# Tuning a nanobody against antibiotic biosynthesis monooxygenase

The surface this nanobody covered on antibiotic biosynthesis monooxygenase was a stretch of exposed β-strand, the helix before it and the loop after it. It offered backbone groups for hydrogen bonding, along with a mix of alanines, aromatic rings and charged side chains.

Target sequence: MIRRIWHGWTSPENADTYEALLKTEIFPAILAKRVRGFRRIELLRRPLGDEVEFVTIMWFDSIEAVKAFAGEDHETAYVPAKARAVLARFDVRSQHYELRETREGEDGEVGEDEETSGSSAGDAAPS

Starting nanobody (VHH) sequence: QVQLVESGGGLVQAGGSLRLSCAASGSIRPIYEMGWYRQAPGKQRELVAAITSRGITNYGDFVKGRFTISRGNAKNTVYLQMNSLSVEDTAVYYCAAITATRSGIAYTYWGQGTQVTVSS

Predicted starting complex, target first:
């Protein structure tokens, strides 16, 4: 499993325009390619004061699936001209990570007292 | 840090031609791409033409072969030859330059813009 990560930054004034471009044109075009082994794209956004940061996380089954999407030079980022018109700065190369481990967290808000006499060795995430 | 100086805009009759020029200075890193974008009142900024440091060109769909971007003999200089102009080409034309850091982050720098007005 591969995560392909890309960063882009806009001015605050361009942020909503860029997000709309991603949701209405860019992501639909990516999905329409129906790349074998592409699973998901996620969009993250956070304000940085004088900029707004966007992160895309794409989920692929393998590097071969990434190459089917991005070509043989698979680290090259896909940044179309409409996106370049509103981005202040951006990754020219996307980062690729191999998924090594996943662990599920437990929701602490619904915890209950346990009456069992057995020992529990539950993992409690520090917070 | 990168400064862009545009010239060549003005008033022209429909069917006429203009040549825009742009020079970039102050870049401590190689310029990866230079190009022209335009914005008419009430419209979004849109690509007109771009050229990479390797000479690869890209044009907006509305150009339809009427405009040509080229690199000048002077370093970090681009020209936009605009032929067969129509009223729909009236806009502020902005030069842009893209540079990348060693970490692979590209920055886009913009010129002040030059007005192109096409009268019928």
């Amino acid at each position: 499993m591969i995560r392909r990560i890309w960063h882009g930054w806009t001015s605050p004034e361009n942020a909503d325009t860029y997000e709309a471009l991603l949701k209405t044109e860019i992501f639909p075009a990516i999905l329409a390619k129906r790349v074998r082994g592409f699973r998901r794209i996620e969009l993250l956004r956070r304000p940085l004061g004088d900029e707004v940061e966007f992160v895309t996380i794409m989920w692929f089954d393998s590097i071969e699936a990434v190459k089917a999407f991005a070509g043989e030079d698979h680290e090259t980022a896909y940044v179309p001209a409409k996106a370049r018109a509103v981005l202040a700065r951006f990754d020219v190369r996307s980062q690729h990570y191999e998924l090594r481990e996943t662990r599920e967290g437990e929701d602490g808000e619904v915890g209950e007292d346990e009456e069992t006499s057995g020992s529990s060795a539950g993992d409690a995430a520090p917070s | 840090q990168v400064q862009l100086v545009e010239s060549g805009g003005g008033l022209v009759q429909a069917g006429g031609s203009l040549r825009l020029s742009c020079a970039a200075s102050g870049s401590i890193r190689p310029i990866y791409e230079m190009g022209w974008y335009r914005q008419a009142p009430g419209k979004q900024r849109e690509l007109v033409a771009a050229i990479t440091s390797r000479g690869i060109t890209n044009y907006g769909d509305f150009v339809k072969g009427r405009f040509t971007i080229s690199r000048g003999n002077a370093k970090n200089t681009v020209y936009l030859q605009m032929n067969s102009l129509s009223v729909e080409d009236t806009a502020v034309y902005y030069c842009a330059a893209i540079t990348a850091t060693r970490s692979g982050i590209a920055y886009t720098y913009w010129g002040q813009g030059t007005q192109v007005t096409v009268s019928s």

All structures and binding effects described here were predicted by computation, and none was measured. Residues are numbered sequentially along each chain, without an antibody numbering scheme.

In the starting design, the binder's CDR3 ran alongside the target strand. Binder Gly104, Ala106 and Thr108 made backbone-to-backbone hydrogen bonds with target Val92, Phe90 and Ala88, respectively. Binder Ile98 and Ala106 rested against target Phe90, Ile105 against Trp9 and Arg89, and Tyr107 against Arg89. At the target helix, binder Glu33 in CDR1 formed a salt bridge with Arg84, while framework residues Tyr37 and Trp110 covered Ala85 and Leu47 covered Ala81.

Each design was made from, and compared with, the best one so far, called the parent.

## Gly104→Leu

The binder was changed by Gly104→Leu in CDR3, and predicted binding suffered. The glycine had hydrogen-bonded to the backbone of target Val92, whereas the leucine design could not be placed reliably on the target. Glycine may allow a backbone shape that is harder to reach with a side chain attached.

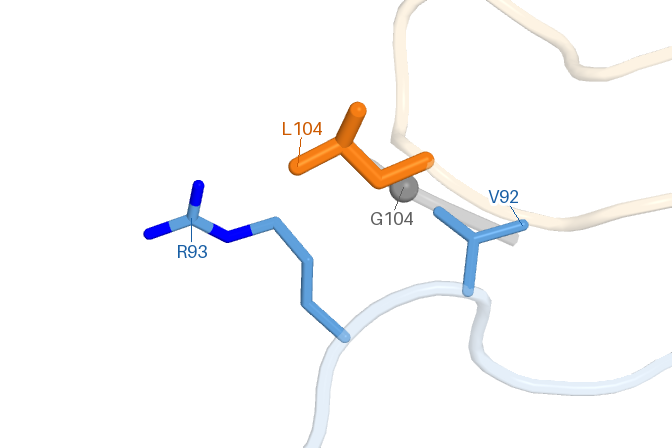
Binder Gly104→Leu near target Val92 and Arg93, with the old residue in gray, the new one in orange and target residues in blue. These views use one predicted model apiece and draw its polar contacts as dashes; the description keeps to bonds found in a majority of the models.

## Ala106→Trp

Against the target, the Ala106→Trp design was predicted to perform far worse than the parent. This CDR3 alanine had both bonded to the backbone of target Phe90 and nestled against that residue. With tryptophan, no dependable binding arrangement emerged. The indole may have disturbed the strand pairing, though there were no trustworthy contacts to confirm it.

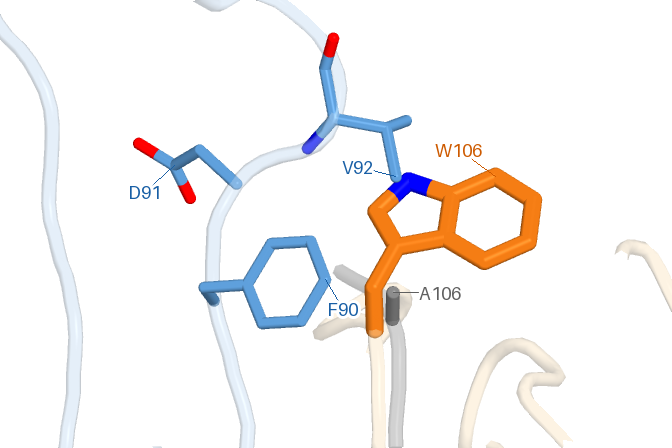
Binder Ala106→Trp laid onto the parent's pose, beside target Phe90, Asp91 and Val92.

## Ala106→Thr

Applied to this binder, Ala106→Thr was predicted to be highly detrimental. Alanine's pairing with target Phe90 gave way to an uncertain placement of the binder. Threonine brings a branch and a hydroxyl close to the backbone, which may have fitted poorly beside that nonpolar residue.

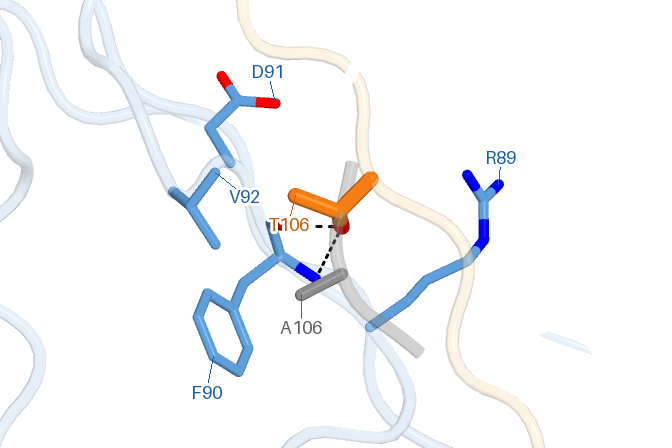
Binder Ala106→Thr with target Arg89, Phe90, Asp91 and Val92.

## Ala106→Gly

The computed verdict on Ala106→Gly was weaker binding. Glycine could in principle keep the backbone bond to target Phe90, but the design found no convincing position. Losing alanine's methyl group plausibly cost packing and made CDR3 floppier.

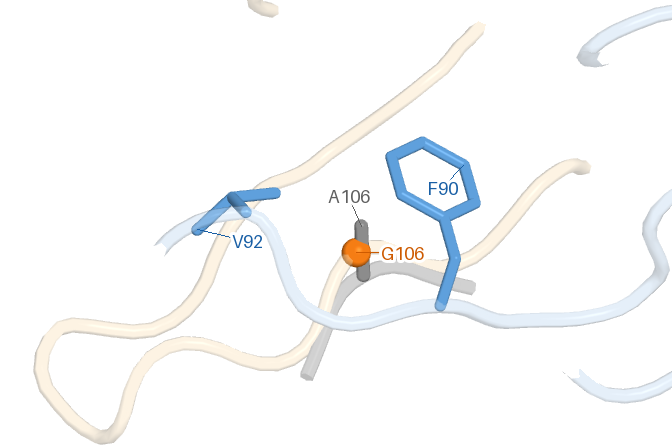
Binder Ala106→Gly beside target Phe90 and Val92.

## Arg54→Gly

For the Arg54→Gly design, the modelled interface bound about as well as before. Neither residue at this CDR2 position kept in contact with the target, which probably explains why removing a long, charged side chain mattered so little. The edit was not carried forward.

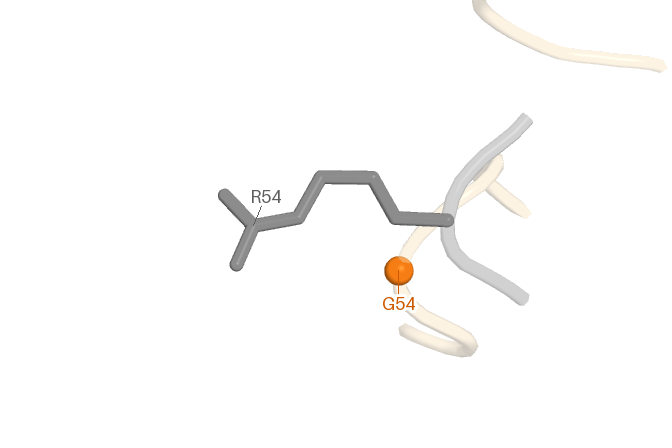
Binder Arg54→Gly, with no target residue close enough to draw.

## Thr108→Glu

Per the model, Thr108→Glu impaired recognition of the target. This CDR3 threonine had paired with the backbone of target Ala88, and the glutamate design had no well-defined bound position. A charged group is costly to strip of water, so it may have been ill suited to a spot near target Leu87 and Phe90. The starting design remained the parent.

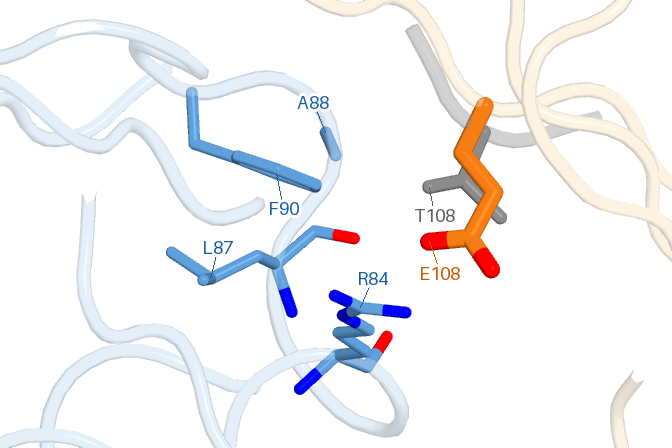
Binder Thr108→Glu among target Arg84, Leu87, Ala88 and Phe90.

## Thr108→Val

The binder was changed by Thr108→Val, and a large gain in predicted binding followed. Valine made the same backbone hydrogen bond with target Ala88, so the contacts alone did not explain the gain. It has nearly threonine's shape, with a methyl in place of the hydroxyl, and it favors strand conformations. A preference for a nonpolar strand residue here would fit both this result and the glutamate one. This design became the parent.

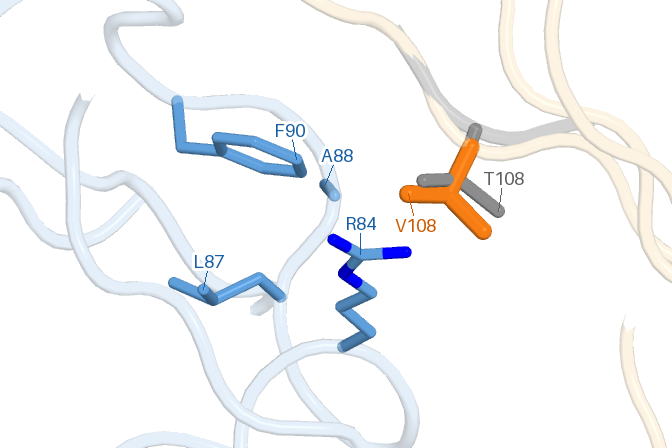
Binder Thr108→Val among target Arg84, Leu87, Ala88 and Phe90.

## Asn58→Glu

Against the target, the Asn58→Glu design was computed to outperform the parent. The CDR2 asparagine had made no lasting contact, while glutamate formed a salt bridge with target Arg84, the partner of binder Glu33. Its negative charge and extra length likely let it reach the arginine's positive tip. The edit joined Val108 in the new parent.

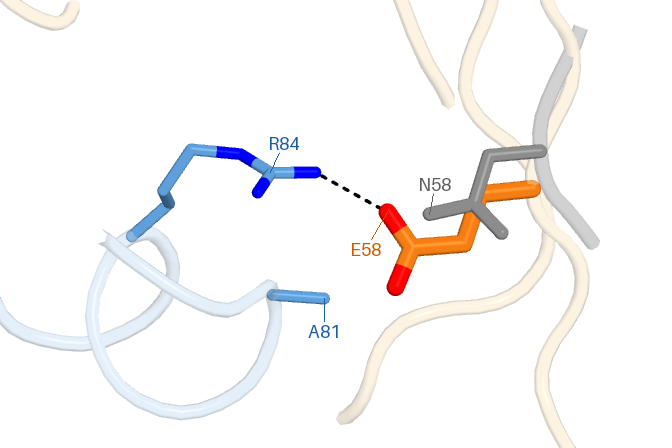
Binder Asn58→Glu near target Ala81 and Arg84.

## Ile105→Tyr

Applied to this parent, Ile105→Tyr was predicted to harm binding severely. The CDR3 isoleucine had by now been lying against target Trp9, Arg89 and Asp91, and tyrosine kept only Trp9. A compact, branched side chain seemed to fit among these residues in a way that a long, flat ring could not. Ile105 stayed.

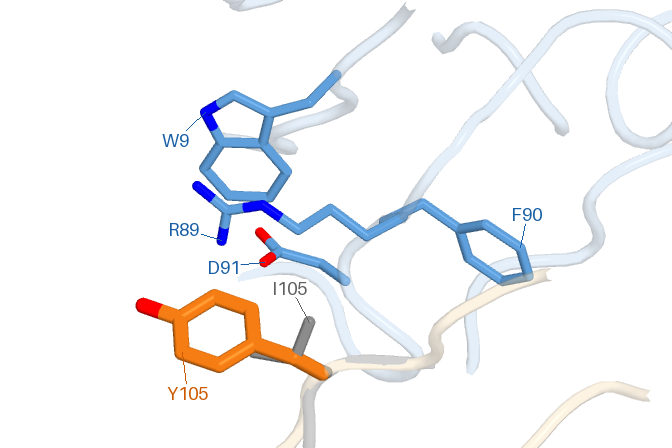
Binder Ile105→Tyr with target Trp9, Arg89, Phe90 and Asp91.

## Ile56→Thr

The prediction for Ile56→Thr was essentially unchanged binding. This CDR2 position had no persistent contact with the target before or after, so the added polarity presumably had little to act on. The parent was kept.

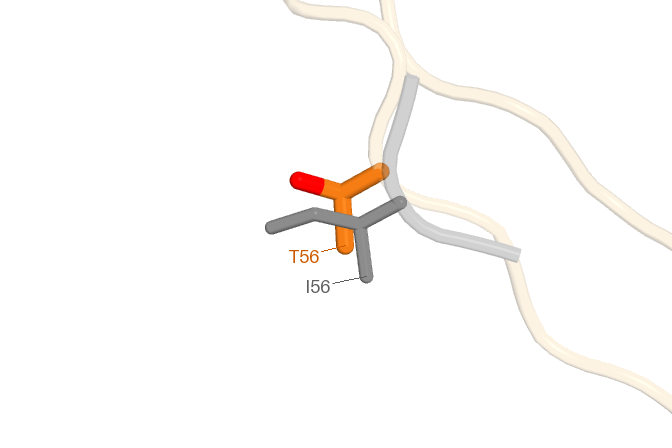
Binder Ile56→Thr, with no target residue near enough to be shown.

## Ala106→Tyr

For the Ala106→Tyr design, predicted binding was on par with the parent. Tyrosine kept the backbone bond and packing with target Phe90 and also reached Val92, while binder Ile105 gained contact with Phe90. The extra contacts brought no net benefit, and alanine stayed. Still, the result argued against a simple size limit here, although this parent differed from the one that had received tryptophan.

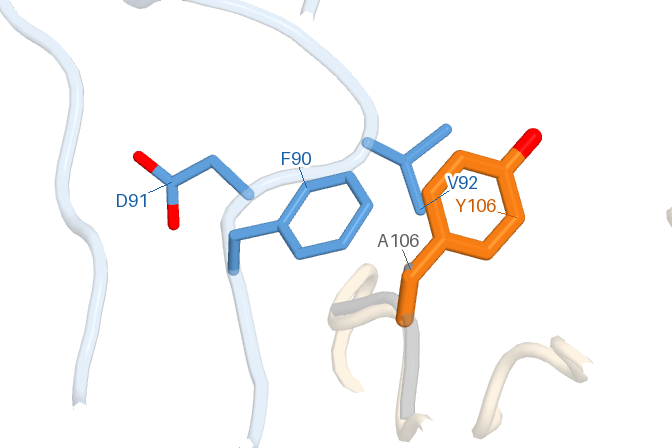
Binder Ala106→Tyr beside target Phe90, Asp91 and Val92.

## Gly104→His

Per the model, Gly104→His made recognition of the target worse. Histidine preserved the backbone bond with target Val92 and leaned on Arg93, but neighboring binder Ile105 lost touch with target Asp91. Together with the leucine result, this suggested that a side chain here shifts CDR3 unfavorably. Glycine was retained.

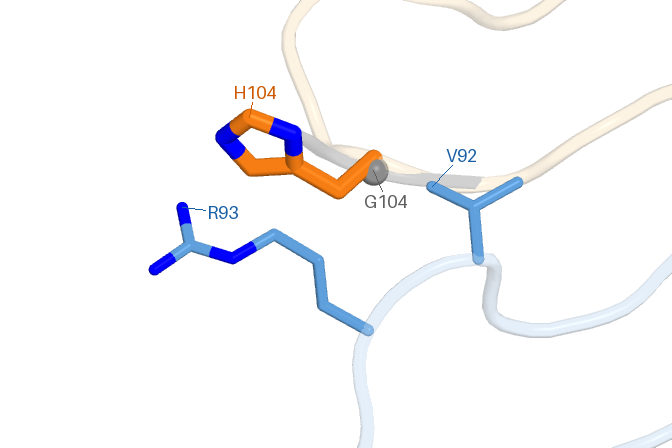
Binder Gly104→His near target Val92 and Arg93.

## Glu58→Asp

The binder was changed by Glu58→Asp, and computed binding fell. Where glutamate had formed a salt bridge with target Arg84, aspartate only grazed Ala81 and Arg84. Aspartate has the same charge but is one methylene shorter, like the original asparagine, so reach appeared to matter. Glu58 stayed.

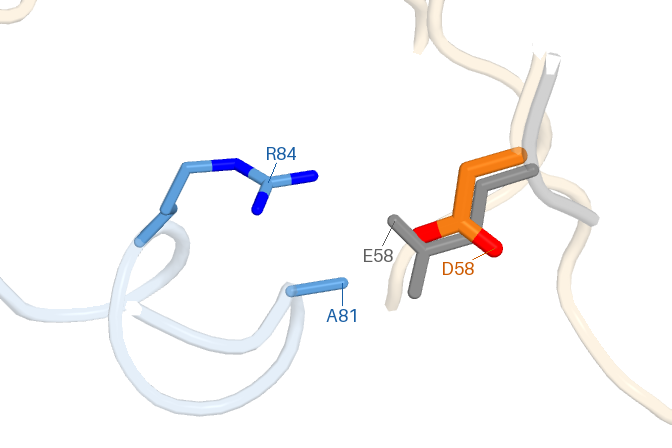
Binder Glu58→Asp near target Ala81 and Arg84.

## Ala106→Met

Against the target, the Ala106→Met design was predicted to fall far behind the parent. Methionine held on to alanine's contacts with target Phe90 and added Val92, and binder Ile105 picked up Phe90. Tyrosine had made the same changes without penalty, so the contacts did not account for the loss. The edit was dropped.

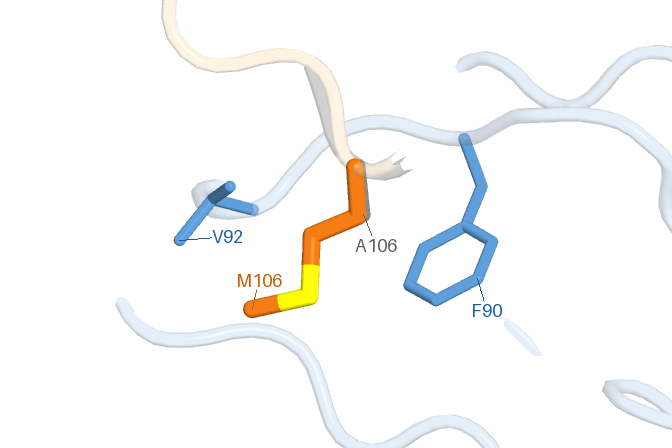
Binder Ala106→Met beside target Phe90 and Val92.

## Tyr32→Ile

Applied to the parent, Tyr32→Ile was predicted to benefit binding. The CDR1 tyrosine had only brushed target Phe90 and Val92. Isoleucine made no stable contact, and binder Ile105 lost its packing against target Arg89, so no new contact explained the gain. An indirect effect on how CDR1 supports CDR3 was one possibility. This design became the parent.

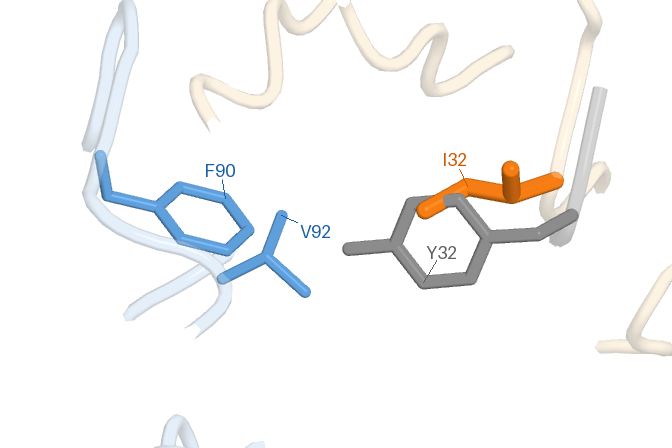
Binder Tyr32→Ile with target Phe90 and Val92.

## Ala106→Phe

The computed verdict on Ala106→Phe was much weaker binding. Phenylalanine kept the backbone bond and packing with target Phe90 and extended to Val92. Binder Ile105 gained contact with target Arg89 and Phe90, but binder Val108 lost the packing it had against Phe90 in this parent. That trade may have been costly, though the gap between phenylalanine and the similar tyrosine, tried in different parents, remained unexplained. The parent stood.

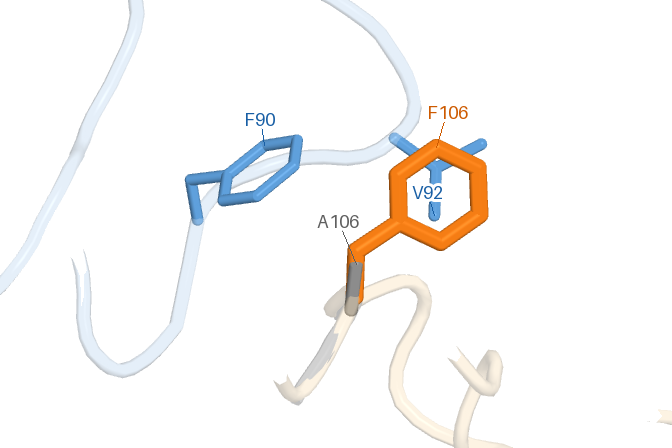
Binder Ala106→Phe beside target Phe90 and Val92.

## The resulting design and what the target favored

The best design overall carried Tyr32→Ile/Asn58→Glu/Thr108→Val. It was predicted to bind far better than the start, and its interface was modelled with confidence.

Final sequence: QVQLVESGGGLVQAGGSLRLSCAASGSIRPIIEMGWYRQAPGKQRELVAAITSRGITEYGDFVKGRFTISRGNAKNTVYLQMNSLSVEDTAVYYCAAITATRSGIAYVYWGQGTQVTVSS

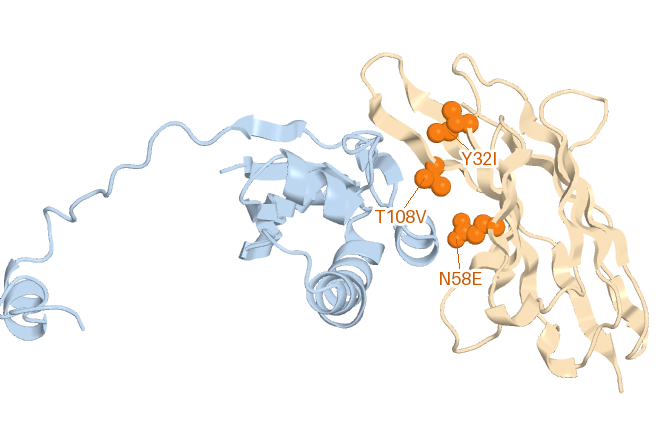
The whole final complex, with the target in pale blue, the binder in pale orange and the side chains that differ from the start as orange spheres.

The predictions favored a CDR3 that paired its backbone with target Ala88, Phe90 and Val92. Along that stretch of the binder, they preferred glycine at 104, isoleucine at 105 against target Trp9 and Asp91, and alanine at 106, where only tyrosine kept pace. Position 108 did best with nonpolar valine, which in the final complex lay against target Ala88 and Phe90. Binder Ile98 and Tyr107 also covered the strand, and Tyr37, Leu47 and Trp110 covered the helix alanines, but none of these was varied.

At target Arg84, the predictions favored acidic partners: the unchanged binder Glu33, and a glutamate at 58 with the length to reach. Isoleucine was preferred to tyrosine at binder position 32, while the edits at 54 and 56 made little difference. The changes to avoid, on this computed evidence, were leucine or histidine at 104, tyrosine at 105, most replacements at 106, glutamate at 108 and a shorter acid at 58.